# Substitutions in a nanobody against a putative archaeal zinc protease domain

The starting design is a 123-residue nanobody (VHH) with no settled position on its target: the prediction cannot place it reliably, so its contacts are unknown. The target is a putative ATP-dependent zinc protease domain-containing protein from a Candidatus Woesearchaeota archaeon, and the sequence used here may be just one domain of it.

Target sequence: MEKRAVYKGKSVVGLVEDVTVFGKNKGKKLRARIDTGATKSSIDKDLVKELGIGPVIGKRWVKSAHGTTLRPVVKIKIKLSKRKMNYKFTIADRKHMRYKILIGQNILQKHFLIDPSK

Starting nanobody: QVKLEESGGGSVQAGGSLRLSCAASGHSIRNYVMGWFRQVPGKEREGVARILTELDITWYADSVRDRFTISQDNAKNTVYLQMNSLKLEDTAIYYCTLEDLPDEGSSPSRFVWGQGTQVTVSS

The predicted pose of the binder on its target:
Amino acid sequence: MEKRAVYKGKSVVGLVEDVTVFGKNKGKKLRARIDTGATKSSIDKDLVKELGIGPVIGKRWVKSAHGTTLRPVVKIKIKLSKRKMNYKFTIADRKHMRYKILIGQNILQKHFLIDPSK
Amino acid sequence: QVKLEESGGGSVQAGGSLRLSCAASGHSIRNYVMGWFRQVPGKEREGVARILTELDITWYADSVRDRFTISQDNAKNTVYLQMNSLKLEDTAIYYCTLEDLPDEGSSPSRFVWGQGTQVTVSS
């Protein structure tokens, strides 16, 4: 059974989706992790450098099992499920992670519904 | 109080190079965005280069891309601006900045400014 792409005016996304990330003068299409457990979205620092993303507009202290770290905040234009909008991302070192982009609640709560079977 | 002391300015012929230094005292630069602005008399100050010291991520104005390099020496609490292939239009007062980013980007950044150092490029 084919899953619905739109439900009640919201885009339906799975646990991993194609996202286009737009930087200065170029964009890049990547697989992104959709993470309902993450309050904020994050992007790998090397991808930020590659795409010329900026300026940094703020900071966020992020708690983890290893302590509290400061993560910069940037605003990035992305296309996710045909929606092209600007969202805030924290910049993190994700070099050893499978996905260089994590889409969290700050993005998902606006125009998206999550279907883990998709 | 954070104080910023610039050095390395001066006069150079077009095509030459200069290296500016900015030593910070009072606080570590690790949790800030360090940067360089420049101002031509009669014009607004413009950003030249910024470095996010914690992650060593840099940004440049289009006018200086591939000619200028910002870098840091965390042990000396210092940032540098290497200026190569200098042009007449690079003539300006160069200011070192320390930028304290707002939480969640909810307000403008707060800046600490150095006194500035003159760079003059002649033909």

Every structure and binding change here comes from a model's assessment of each variant's interface, with nothing measured. Residues are numbered sequentially along each chain, without an antibody numbering scheme, and all substitutions are in the nanobody.

## Round 1: L101A and G105D

Two substitutions alter CDR3, the third binding loop: L101A shortens a leucine, and G105D puts an acid in place of a flexible glycine. The variant is a poorer predicted binder than the starting design. Neither docks reliably, and the effects of the two changes cannot be separated.

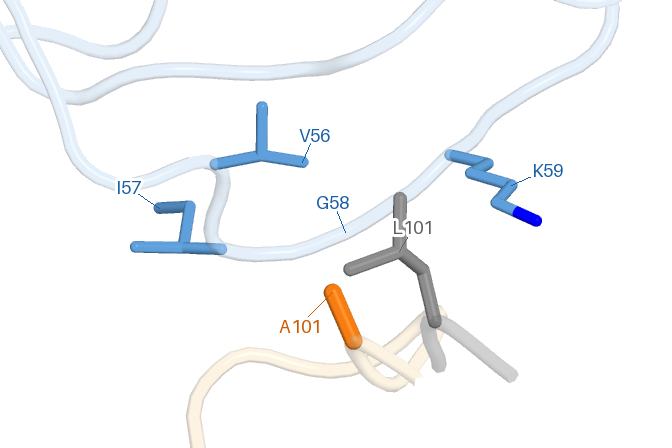
L101A beside target Val56, Ile57, Gly58 and Lys59, with the old side chain in gray, the new one in orange and the target's residues in blue. Dashes in these pictures mark polar contacts in a single prediction; a bond that most other predictions lack is treated as absent in the text.

## Round 2: L52I

In CDR2, L52I keeps the size and hydrophobicity of Leu52 but moves its branch closer to the backbone. Predicted affinity is about the same, and the starting design is retained. The position seems to tolerate either shape.

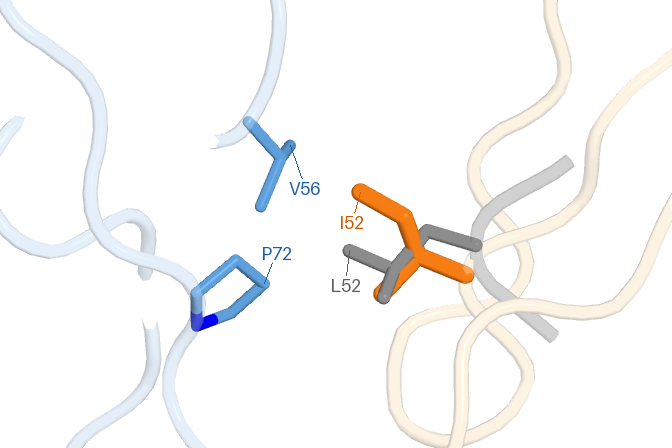
L52I with target Val56 and Pro72.

## Round 3: L101Y

L101Y replaces the CDR3 leucine with a larger aromatic side chain bearing a hydroxyl. Predicted affinity falls. The ring may be too bulky or the wrong shape, but the placement is too uncertain to tell.

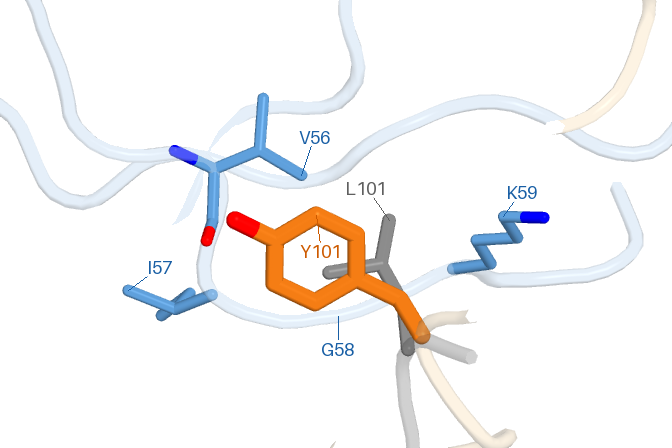
L101Y alongside target Val56 to Lys59.

## Round 4: L101G

L101G removes the same side chain altogether and frees the backbone. This makes a poorer predicted binder, still without a reliable position. Since both tyrosine and glycine do worse, a medium-sized aliphatic residue may be what suits this spot.

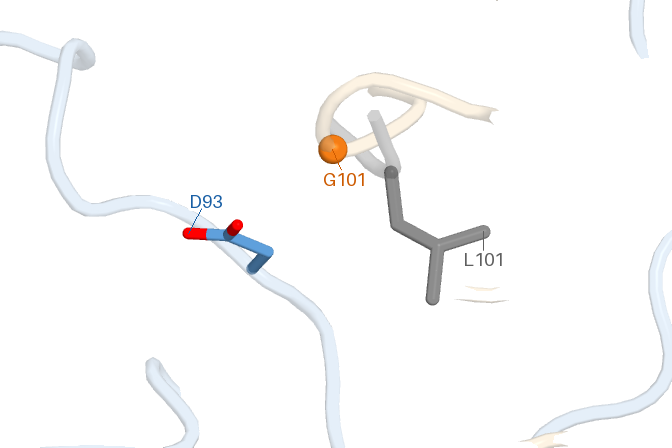
L101G near target Asp93, with the old binder laid onto the new pose.

## Round 5: L55R and W59Y

In CDR2, L55R exchanges a hydrophobic residue for a positive one, while W59Y trades tryptophan for a smaller aromatic. Predicted affinity falls, and the pair is dropped. The added charge or the lost nonpolar surface could be responsible, but there are no dependable contacts to check.

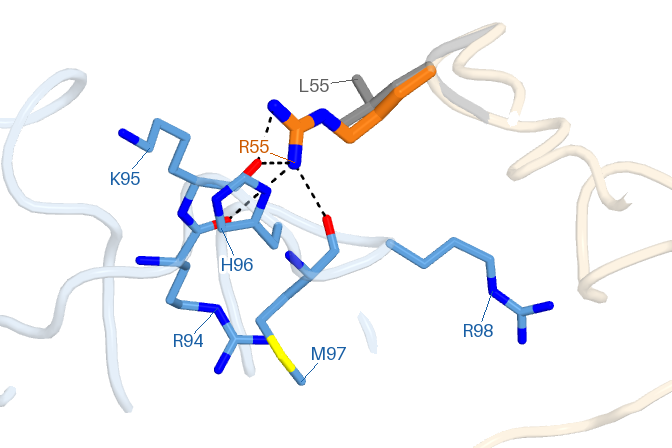
L55R with target Arg94 to Arg98, the old binder superimposed on the new pose.

## Round 6: I57E

I57E puts a negative charge in place of the nanobody's hydrophobic Ile57, in CDR2. The result is a poorer predicted binder. Docking remains uncertain, though a carboxylate would be costly if this position needs to be buried.

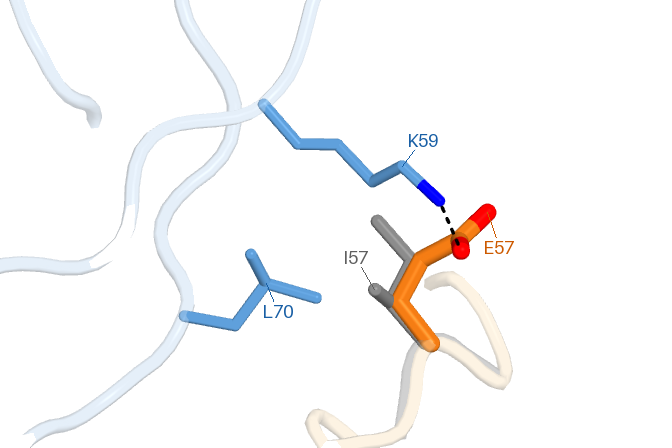
I57E with target Lys59 and Leu70, the old binder overlaid on the new pose.

## Round 7: D100K and L101F

D100K reverses a charge in CDR3, and L101F makes its neighbor aromatic. Relative to the starting design, predicted affinity falls. That echoes the tyrosine result at position 101, but the charge reversal could equally be the cause.

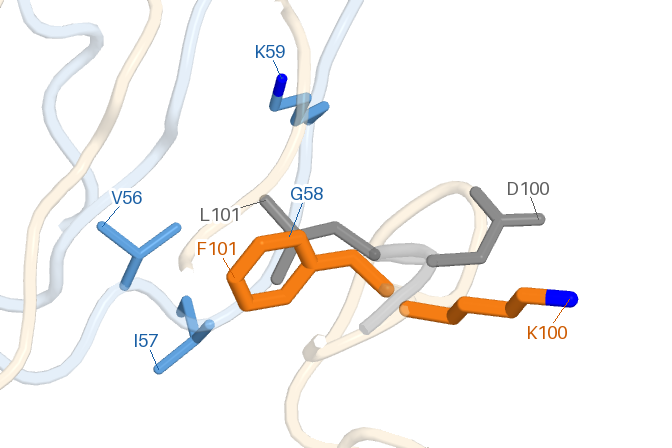
D100K and L101F beside target Val56 to Lys59.

## Round 8: D56N

D56N neutralizes Asp56 in CDR2 while nearly preserving its shape. Predicted affinity holds roughly steady, and the substitution is not kept. The charge appears to matter little in this poorly placed design.

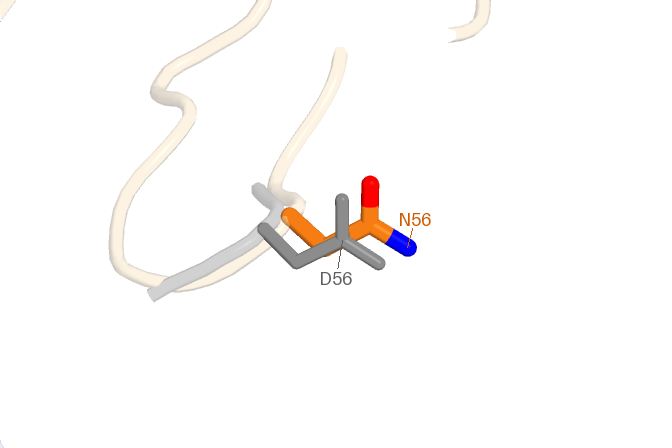
D56N, with no target residue near enough to draw.

## Round 9: L55I and L101N

L55I shifts the branching of a CDR2 leucine, and L101N makes the CDR3 leucine polar. Together they give a poorer predicted binder, with no trustworthy contacts to explain why. Every variant lacking Leu101 has lost ground, which suggests that this leucine matters, although L55I may contribute here.

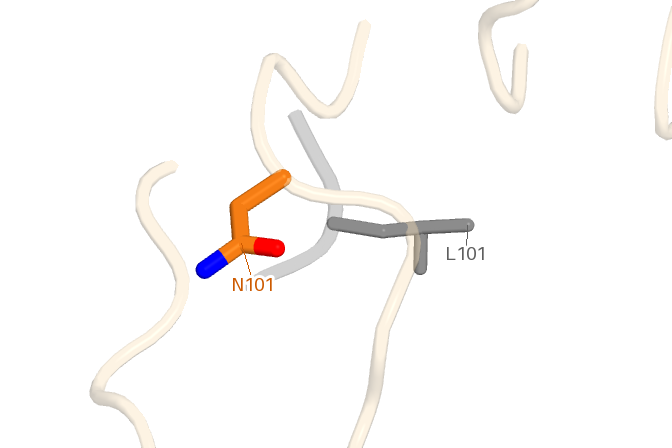
L101N, with the old binder laid onto the new pose and no target residue within drawing range.

## Round 10: I57T

I57T keeps the branching of the nanobody's Ile57 in a smaller, more polar side chain. Predicted affinity falls, leaving the starting sequence as the best design so far. Taken with the glutamate result, this suggests that the position needs hydrophobic bulk.

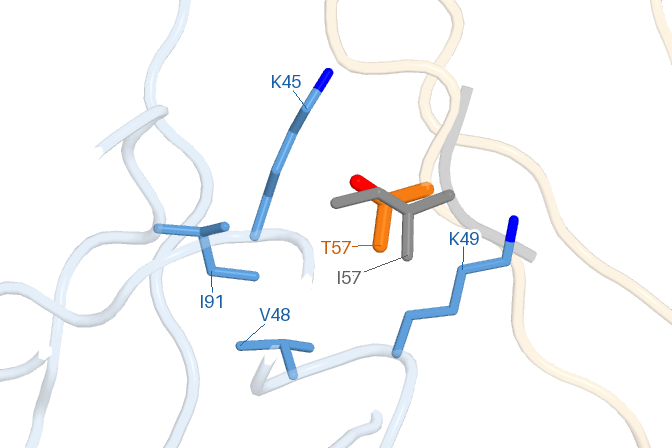
I57T among target Lys45, Val48, Lys49 and Ile91.

## Round 11: D103Y

D103Y replaces Asp103, a small CDR3 acid whose contacts are unknown, with tyrosine. Predicted affinity rises sharply, and this becomes the best design so far.

The nanobody now has a defined position, with Tyr103 resting against target Lys59, Trp61 and Leu70. Tryptophan, leucine and the hydrocarbon stem of lysine offer a largely nonpolar surface. An aromatic ring can cover it as aspartate cannot, which probably anchors the loop.

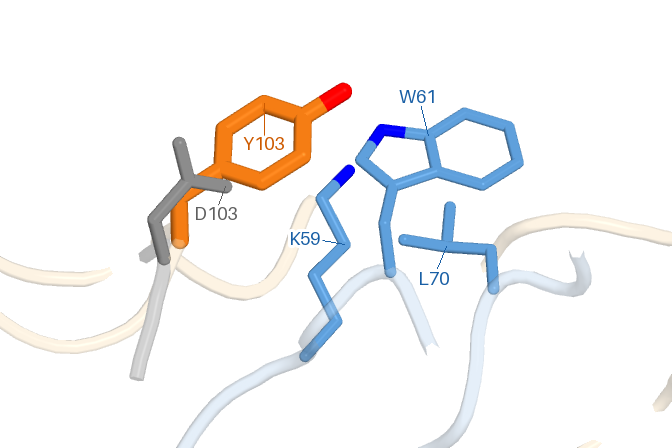
D103Y with target Lys59, Trp61 and Leu70.

## Round 12: G105D

With D103Y in place, G105D is tried alone. Gly105, in CDR3, makes no consistent contact with the target. Predicted affinity is essentially unchanged, so glycine stays.

Asp105 does form a salt bridge with target Lys88. Its benefit may be offset by the cost of shedding water or constraining the loop, a reminder that a new contact need not bring a net gain.

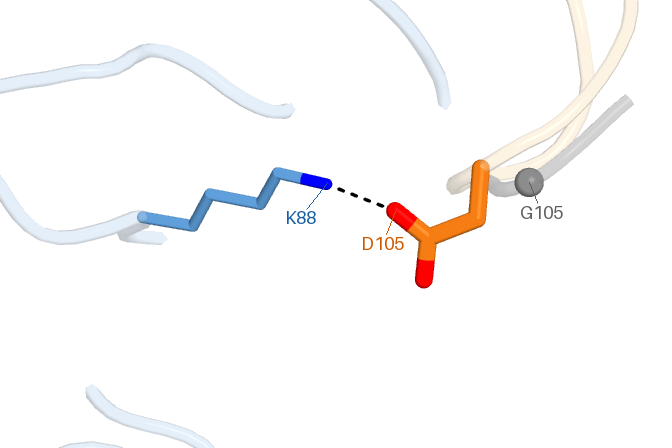
G105D and target Lys88.

## Round 13: P108S

P108S swaps a rigid CDR3 proline, which has no lasting contact with the target, for a more flexible serine. The variant is about as good a predicted binder as the best design so far and is set aside. Ser108 does not engage the target either, which likely explains the indifference.

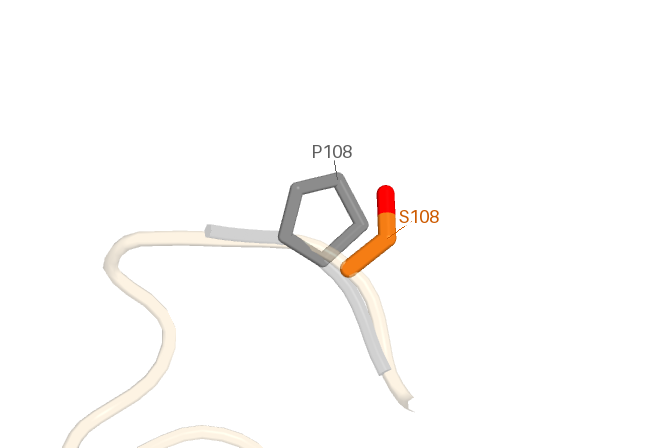
P108S, with no target residue close enough to show.

## Round 14: L55F and E104I

L55F enlarges Leu55 in CDR2, which lies against target Lys45, Pro72 and Ile91. E104I removes the charge of Glu104 in CDR3, which forms salt bridges with target Lys40, Arg60 and Lys88 and a backbone-to-backbone hydrogen bond with target Lys59. The variant is a far better predicted binder, and both substitutions join D103Y.

Phe55 keeps the leucine's partners, reaches target Ala92 and gains a backbone hydrogen bond to target Lys49. Ile104 gives up the salt bridges but keeps the backbone bond, and it nestles against target Ile57, Gly58, Arg60, Val73 and Lys88. Burying nonpolar surface may be worth more here than pairing charges, but the gain cannot be assigned to either substitution alone.

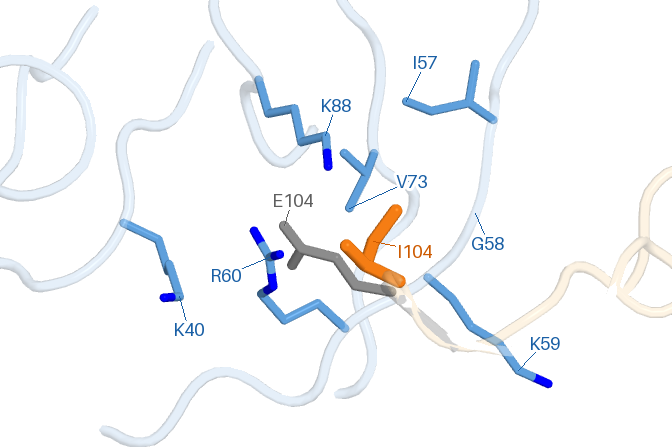
E104I with target Lys40, Ile57 to Arg60, Val73 and Lys88.

## Round 15: T53I

T53I makes Thr53, a CDR2 residue with no regular partner on the target, larger and more hydrophobic. Predicted affinity rises, and the substitution is kept.

Ile53 has no regular partner either, so the contacts do not explain the gain. It might help shape the loop that carries Leu52 and Phe55.

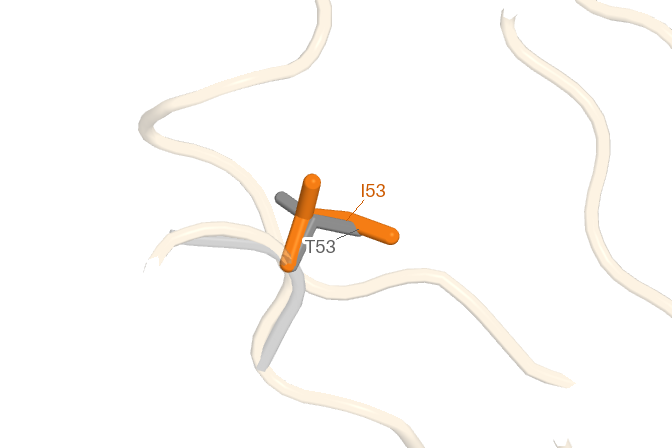
T53I, with no target residue in drawing range.

## The resulting design

The best design overall carries T53I, L55F, D103Y and E104I. It is a far better predicted binder than the starting nanobody, and its interface is modelled with confidence.

Final nanobody: QVKLEESGGGSVQAGGSLRLSCAASGHSIRNYVMGWFRQVPGKEREGVARILIEFDITWYADSVRDRFTISQDNAKNTVYLQMNSLKLEDTAIYYCTLEDLPYIGSSPSRFVWGQGTQVTVSS

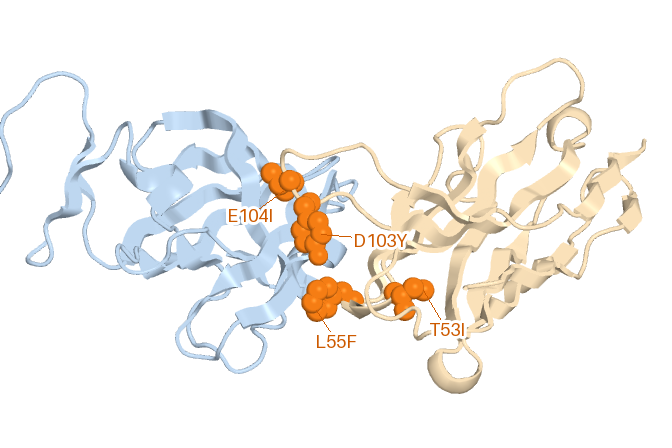
The whole final complex, with the target in pale blue, the nanobody in pale orange and the side chains that differ from the start as orange spheres.

## What this target wants from a binder

The predictions favor a CDR3 that lies along the target strand from Ile57 to Trp61. Nanobody Leu101, Pro102 and Ile104 all make backbone hydrogen bonds with target Lys59, and nanobody Asp100 pairs with that lysine's charge. Around this attachment, the preferred side chains are leucine at 101 against target Val56, Gly58 and Lys59, and tyrosine at 103 against target Lys59, Trp61 and Leu70. The tyrosine brings the largest predicted gain traceable to one substitution. Isoleucine at 104, reaching target Ile57 and Val73, is favored in combination with phenylalanine at 55.

In CDR2, the predictions favor hydrophobic and aromatic side chains. Nanobody Leu52 meets target Pro72, Phe55 covers target Lys45, Pro72, Ile91 and Ala92, and the nanobody's Ile57 fits against target Val48, Lys49 and Ile91. Nanobody Trp59 lies over target Gly54 to Val56 and hydrogen bonds to the backbone of target Ile53. Isoleucine is also preferred at the nanobody's own position 53, apparently for an indirect reason. Nanobody Asp56 and framework Asp62 add salt bridges to target Lys49 and Lys24 respectively, although framework Arg65 puts a like charge near the latter.

The predictions argue against replacing Leu101 or making the nanobody's Ile57 polar. Arginine at 55, tyrosine at 59 and lysine at 100 also call for caution, though each was tried only as part of a pair. Despite the many lysines at this site, an extra salt bridge leaves predicted affinity about level. What the predictions favor is close nonpolar packing, including against the stems of those lysines, around an intact set of backbone hydrogen bonds.